Biochemist: The target is an Rrf2 family transcriptional regulator from an Anaerolineales bacterium: MFQVSRRVDYAVRLMIVLSQMPEGSRQTTRLLAKKTGISKPFLHKIAADLVKADLVNTYAGPTGGLELARRPEEITMRHIVEAIERPIVLDPCTARPEACRELTDQVHSYWETLQDAIVRQLDDTPLTALGEGIF

The starting binder is: DDDDDDADIEEFNSLFASFLSMMENGTGSDKEIESILKASFKIAKKQKSPLMYIIAEAMFKMYKKANQ

Predicted structure:
Amino acid sequence: MFQVSRRVDYAVRLMIVLSQMPEGSRQTTRLLAKKTGISKPFLHKIAADLVKADLVNTYAGPTGGLELARRPEEITMRHIVEAIERPIVLDPCTARPEACRELTDQVHSYWETLQDAIVRQLDDTPLTALGEGIF
Amino acid sequence: DDDDDDADIEEFNSLFASFLSMMENGTGSDKEIESILKASFKIAKKQKSPLMYIIAEAMFKMYKKANQ
């Protein structure tokens, strides 16, 4: 079942910091770690997931760093969460079929309703909506 | 620092799982569910976590809709 992890929470924070940078600017992992409070080793792990999901570009060398791969208004919270935690699944039978059997269609439908509400809320929240006032 | 954050994340996930179970089973009282929602928002604020806050808002909306 989908859960909040430190990794996904920090990925959201990293993406917010990147969204506040001028277009085309690259930020070193050292500066990003200082701004976010995330350790550099952990930040590298998070960035790797975000690069794999095409949300962040990374560049090596002295002029290197991280930048958003897409415009902030095109990136939603769902994109970030699923880059770190895979597709959001709440239904225990879908996540772990071997551990759950003989549930009714009504139970599966209700889990699907709960899942859709979470997914919808996240997908309706672009990165640009997370500026001031949310945290 | 990191230890407090881990404990808060674990508590948030426990509250989230309890909420989902109560909504699925129809077992929680209004008082119990409202307590879970309050605690969830409190942790989201303490952690300054946009993600936790968005999830807590989704939980609140699910509860409101169920009470229509």

Structural biologist: Nothing here is measured; every structure and every effect on binding is a model's prediction.

Biochemist: Is the binder variant N13->P + K48->R worth pursuing?

Structural biologist: No, it is predicted to bind far worse. In helix 1, N13 rests against target Q3 and V4 and hydrogen-bonds to V4's backbone, while loop residue K48 only grazes the target. The variant has no reliable placement, so its contacts are unknown. Proline may disrupt the helix and cannot donate that bond. We keep the starting design.

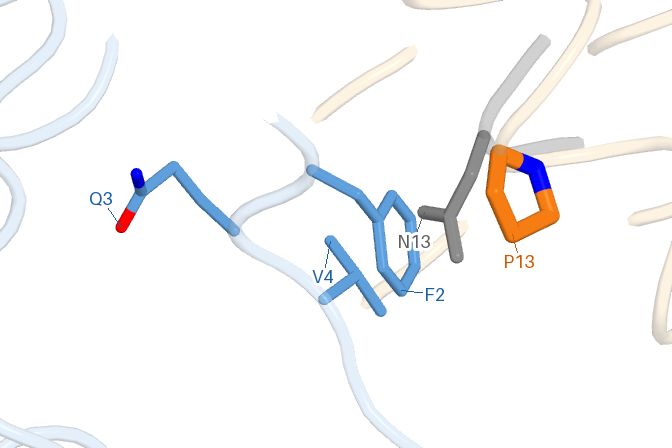
N13->P near target F2, Q3 and V4, with the old side chain gray, the new one orange and target residues blue. Only one of the repeated predictions is pictured each time, with dashes for its possible hydrogen bonds; the text goes by what most predictions agree on, which may be fewer bonds.

Biochemist: Is L20->A + A58->V likely to harm binding?

Structural biologist: No, it is predicted to help, and becomes the running best. Position 20 gives up target L90 and L114 but keeps W111. In helix 3, valine extends position 58's reach from target Q121 to A117 and I118. That added nonpolar contact may outweigh the hydrogen bonds lost to target R13 and Q121, though neither change is isolated.

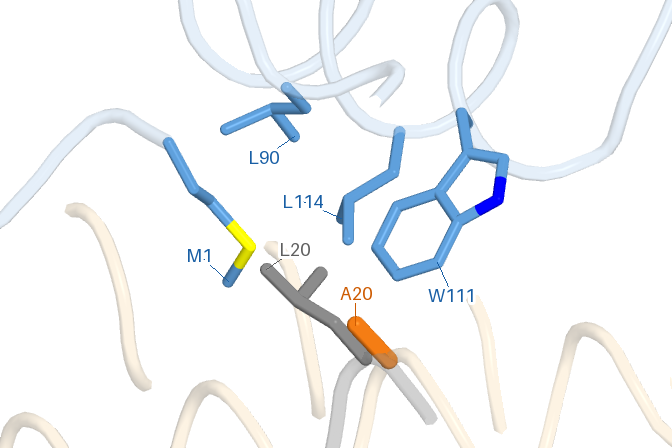
L20->A beside target L90, W111 and L114.

Biochemist: Would you rate N13->Q + E24->Q positive, negative or null for affinity?

Structural biologist: Null, by the prediction, so the running best stands. Glutamine at 13 preserves the bond to target V4's backbone but loses the snug fit. At 24 it still touches target Y110, without the backbone bond or the W111 contact. New helix 3 contacts may compensate.

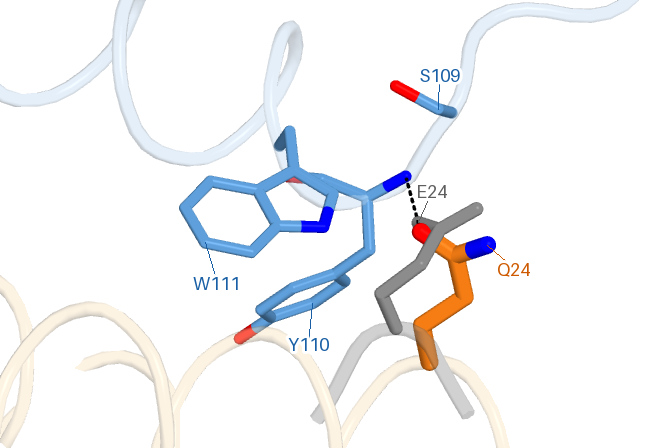
E24->Q near target Y110 and W111.

Biochemist: What affinity change is expected for A20->I + M62->V?

Structural biologist: None to speak of is predicted, and neither is kept. Isoleucine adds target L114 to the W111 contact. In helix 3, M62 spans target Y110, T113 and L114, whereas the shorter valine reaches only L114. Gain and loss may cancel.

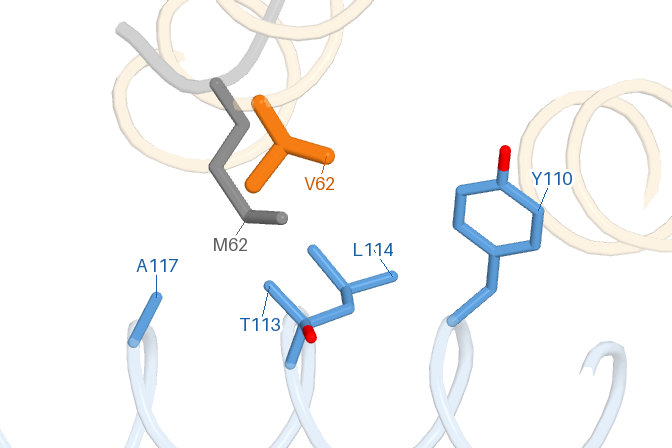
M62->V beside target Y110, T113 and L114.

Biochemist: Would A20->F + M23->L make a stronger or weaker candidate?

Structural biologist: Weaker, the model suggests, so we leave it. Phenylalanine reaches target L90 and L114 as well as W111, but leucine only brushes target Y110, where M23 sits firmly. Binder E24 loses Y110 too. Loosening around that ring may cost more than the added bulk earns.

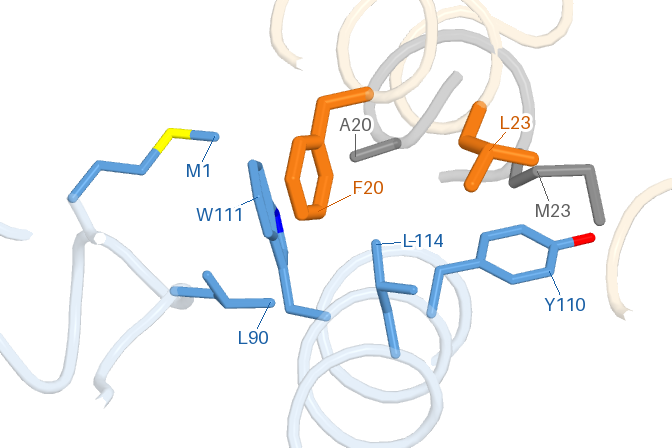
A20->F + M23->L among target L90, Y110, W111 and L114.

Biochemist: How does predicted affinity respond to D5->L + K61->R?

Structural biologist: Predicted affinity rises, making this the running best. Early in helix 1, D5 hardly meets target R6, whereas leucine lies against target Y10, and binder D2 trades a backbone bond to R6 for a hydrogen bond to Y10. In helix 3, arginine turns lysine's glancing contact with target Q121 into a hydrogen bond. Either end could be responsible.

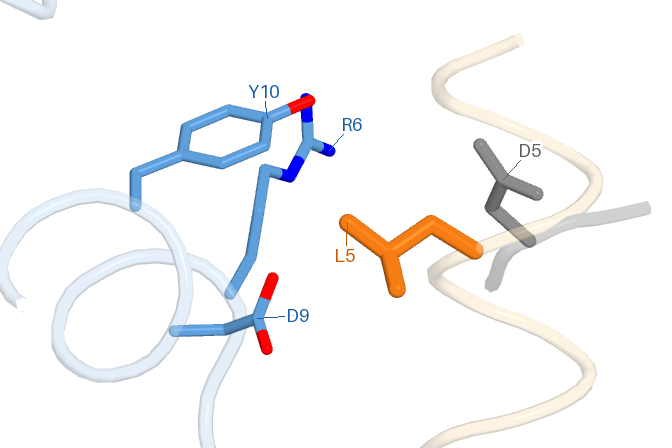
D5->L near target R6, D9 and Y10.

Biochemist: Is A20->G + S49->K worth pursuing?

Structural biologist: Not for binding; it is predicted to be about unchanged, so we pass. Glycine largely gives up target W111. In the loop, lysine replaces serine's hydrogen bond to target D9 with a salt bridge, but puts a positive charge near target R13. Attraction and repulsion may offset each other. The binder also loses its contacts with target Y10.

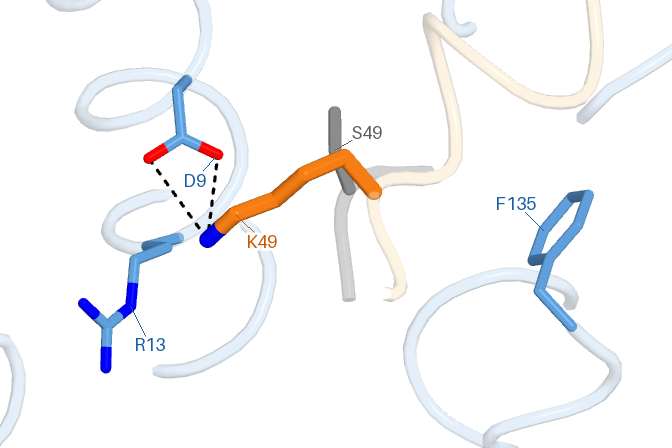
S49->K near target D9 and R13.

Biochemist: Is M23->F + V58->L likely to be harmful?

Structural biologist: Yes, the predicted harm is large, and the running best stays. Phenylalanine leaves target Y110 for T113, and binder M62 loses Y110 too. Leucine touches the same target residues as valine, A117, I118 and Q121, but binder I54 comes off target L122. Perhaps the bigger side chains unsettle helix 3.

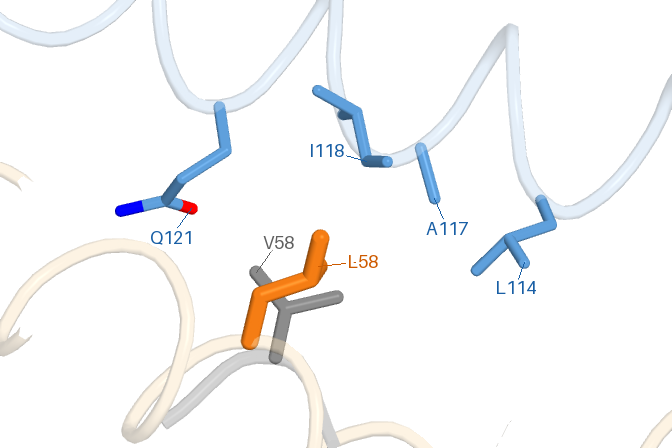
V58->L beside target A117, I118 and Q121.

Biochemist: Positive, negative or null for P50->F + M52->F?

Structural biologist: Most likely null for predicted affinity, so neither carries forward. At the start of helix 3, phenylalanine exchanges proline's contact with target V12 for I16, L130 and I134, retaining F135. Position 52 meets target V4 either way. These nonpolar patches seem to accept rings without rewarding them.

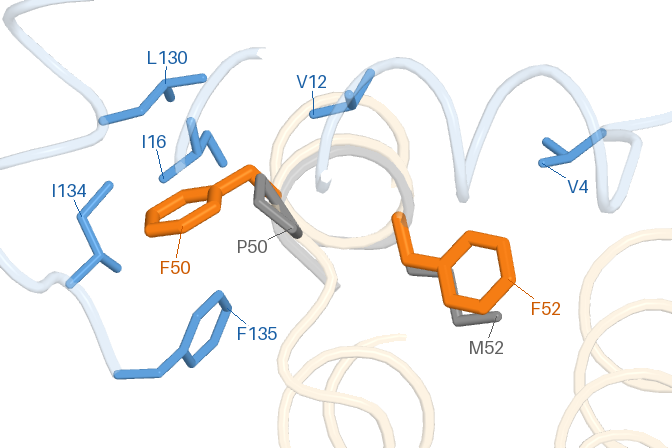
P50->F + M52->F among target V4, V12, I16, L130, I134 and F135.

Biochemist: What affinity change do you expect from M23->L + V58->A?

Structural biologist: A large predicted decrease, so both are dropped. Leucine keeps target Y110 this time, and alanine keeps target A117 and I118 but loses Q121. That seems little for such a fall. Both departures from valine fare badly, hinting at a size preference, but each comes with a change to M23.

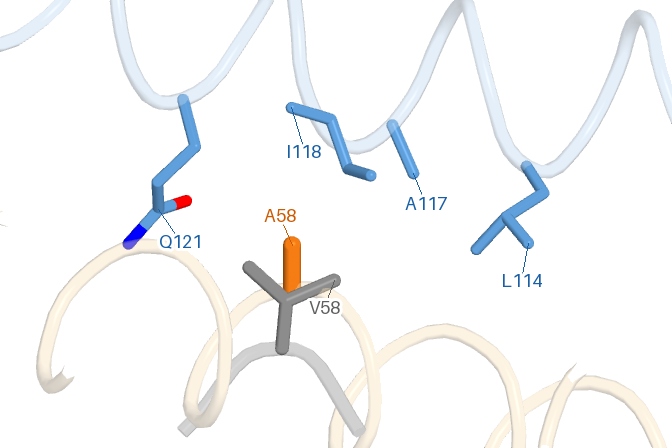
V58->A beside target A117, I118 and Q121.

Biochemist: Is F16->L + E57->Q a stronger or weaker candidate?

Structural biologist: Stronger, as modelled, and it becomes the running best. In helix 1, F16 presses on target L114 and I118, whereas leucine only skims target F2, W111 and L114. Position 57, in helix 3, makes no lasting contact either way. The contacts don't explain the gain; reduced crowding or the removed negative charge might.

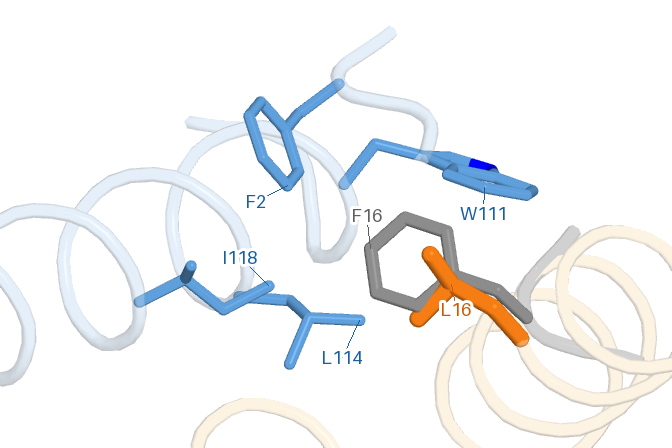
F16->L among target F2, W111, L114 and I118.

Biochemist: Describe the predicted affinity after D2->E + A20->I.

Structural biologist: Predicted affinity falls, so the running best holds. Glutamate keeps the salt bridge to target R6 and adds contact there, but loses the hydrogen bond to target Y10. Isoleucine adds target Y110 and L114, while binder A17 and F19 lose target W111 and L114, respectively. It may crowd its neighbours, though its earlier pairing is neutral.

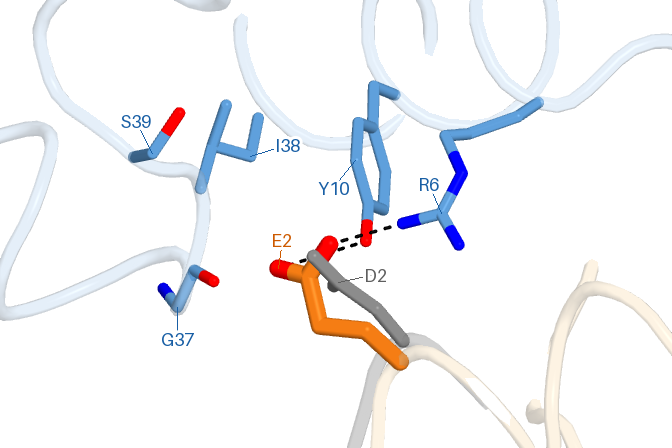
D2->E near target R6 and Y10.

Biochemist: Is N13->H + F19->K worth pursuing?

Structural biologist: No, it is predicted to bind worse and is set aside. Histidine reproduces asparagine's contacts with target Q3 and V4, hydrogen bond included. Lysine retains target Y110 but loses F19's hold on L114. A charge on that nonpolar patch is the likelier cause, although histidine isn't cleared.

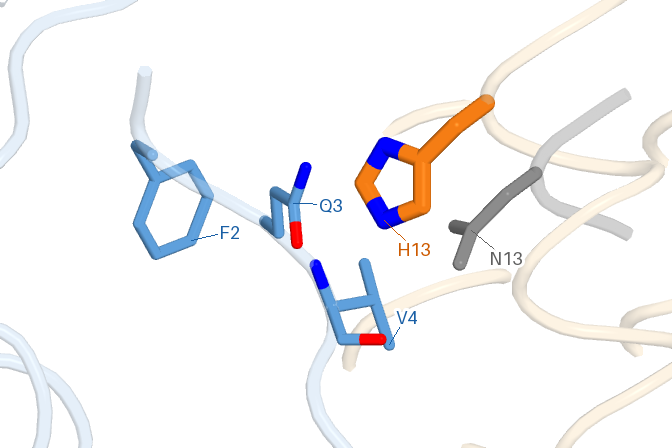
N13->H beside target F2, Q3 and V4.

Biochemist: Is E24->R + K48->E likely to hurt binding?

Structural biologist: Yes, badly, according to the prediction, so neither is kept. Arginine moves position 24 from target Y110 to V107 and W111, and binder A17 loses W111. Position 48 remains peripheral, with glutamate just grazing target R13 and F135. Both charges reverse, and the contacts cannot say which matters.

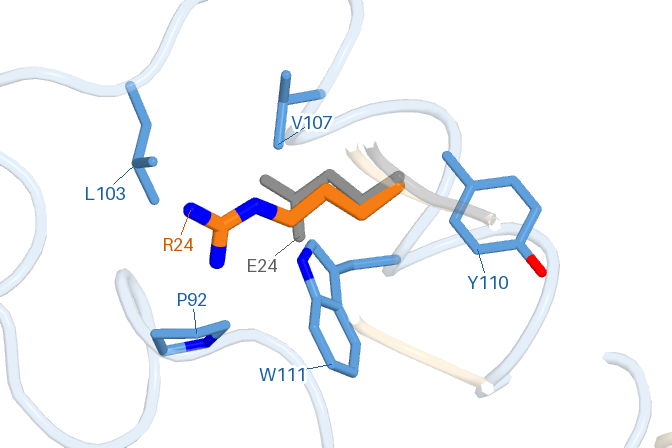
E24->R near target V107, Y110 and W111, with the old binder laid onto the new pose.

Biochemist: How would you rate M23->F + P50->I for affinity?

Structural biologist: Negative, the model says, and the running best stays. Phenylalanine loses target Y110 and finds no stable partner. Isoleucine swaps target V12 for I134, keeping I16, L130 and F135. Since phenylalanine at 50 makes those same contacts in a neutral round, I suspect the loss of M23.

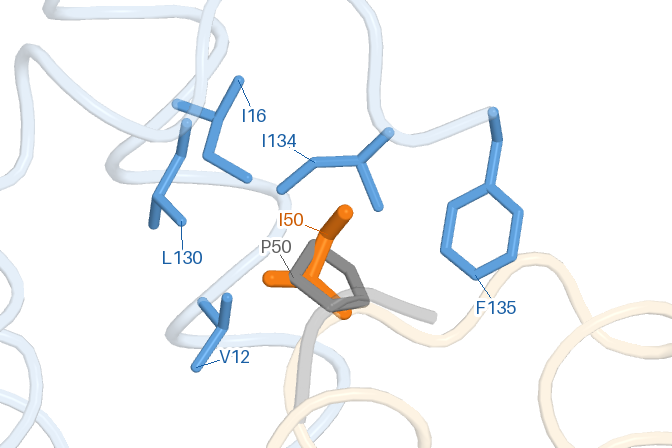
P50->I among target V12, I16, L130, I134 and F135.

Biochemist: What is the expected affinity change for N13->Y + E24->N?

Structural biologist: A predicted decrease, so neither is adopted. Tyrosine abandons target Q3 and V4 to lie against F2 and bond to its backbone. Asparagine at 24 still touches target Y110. Losing the V4 bond may contribute, though the histidine round shows that keeping it is no guarantee.

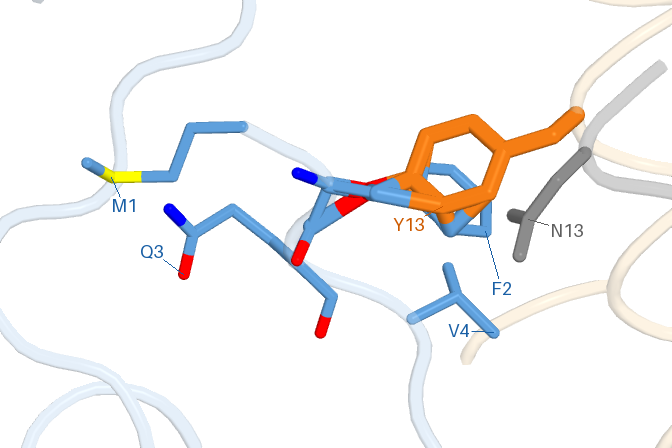
N13->Y beside target F2, Q3 and V4.

Biochemist: Which design comes out best overall?

Structural biologist: The one carrying D5->L + F16->L + L20->A + E57->Q + A58->V + K61->R. It is predicted to bind far better than the start, with a confidently modelled interface: DDDDLDADIEEFNSLLASFASMMENGTGSDKEIESILKASFKIAKKQKSPLMYIIAQVMFRMYKKANQ

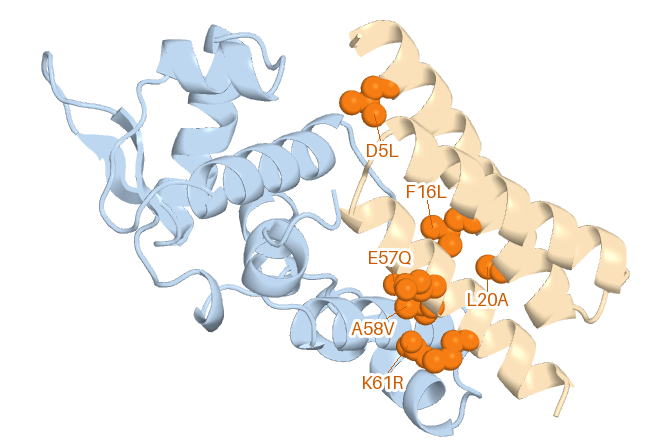
The whole final complex, with the target pale blue, the binder pale orange and side chains that differ from the start as orange spheres.

Biochemist: What does this target want from a binder?

Structural biologist: The predictions favor well-fitted nonpolar contacts edged by polar ones, though paired changes leave individual credit uncertain. Around target Y110, W111 and L114, they favor binder F19, flexible M23 and M62, with alanine sufficient at 20 and leucine at 16. Every round replacing M23 fares worse.

Helix 3 favors mid-sized valine at 58 against target A117, I118 and Q121. Binder P50, L51, I54 and I55 cover further nonpolar surface, including target F2, V4, M77 and F135, but those last three binder positions are never varied.

At the edges, the favored design has acidic D2 and D6 at target R6, L5 against target Y10, N13 bonding to target V4's backbone, S49 to target D9, and R61 to target Q121.

The predictions argue against proline at 13, a charge at 19, resizing 58, and reversing the charges at 24 and 48 together. Extra bulk at 20, 50 or 52 brings no predicted gain in any pairing tried.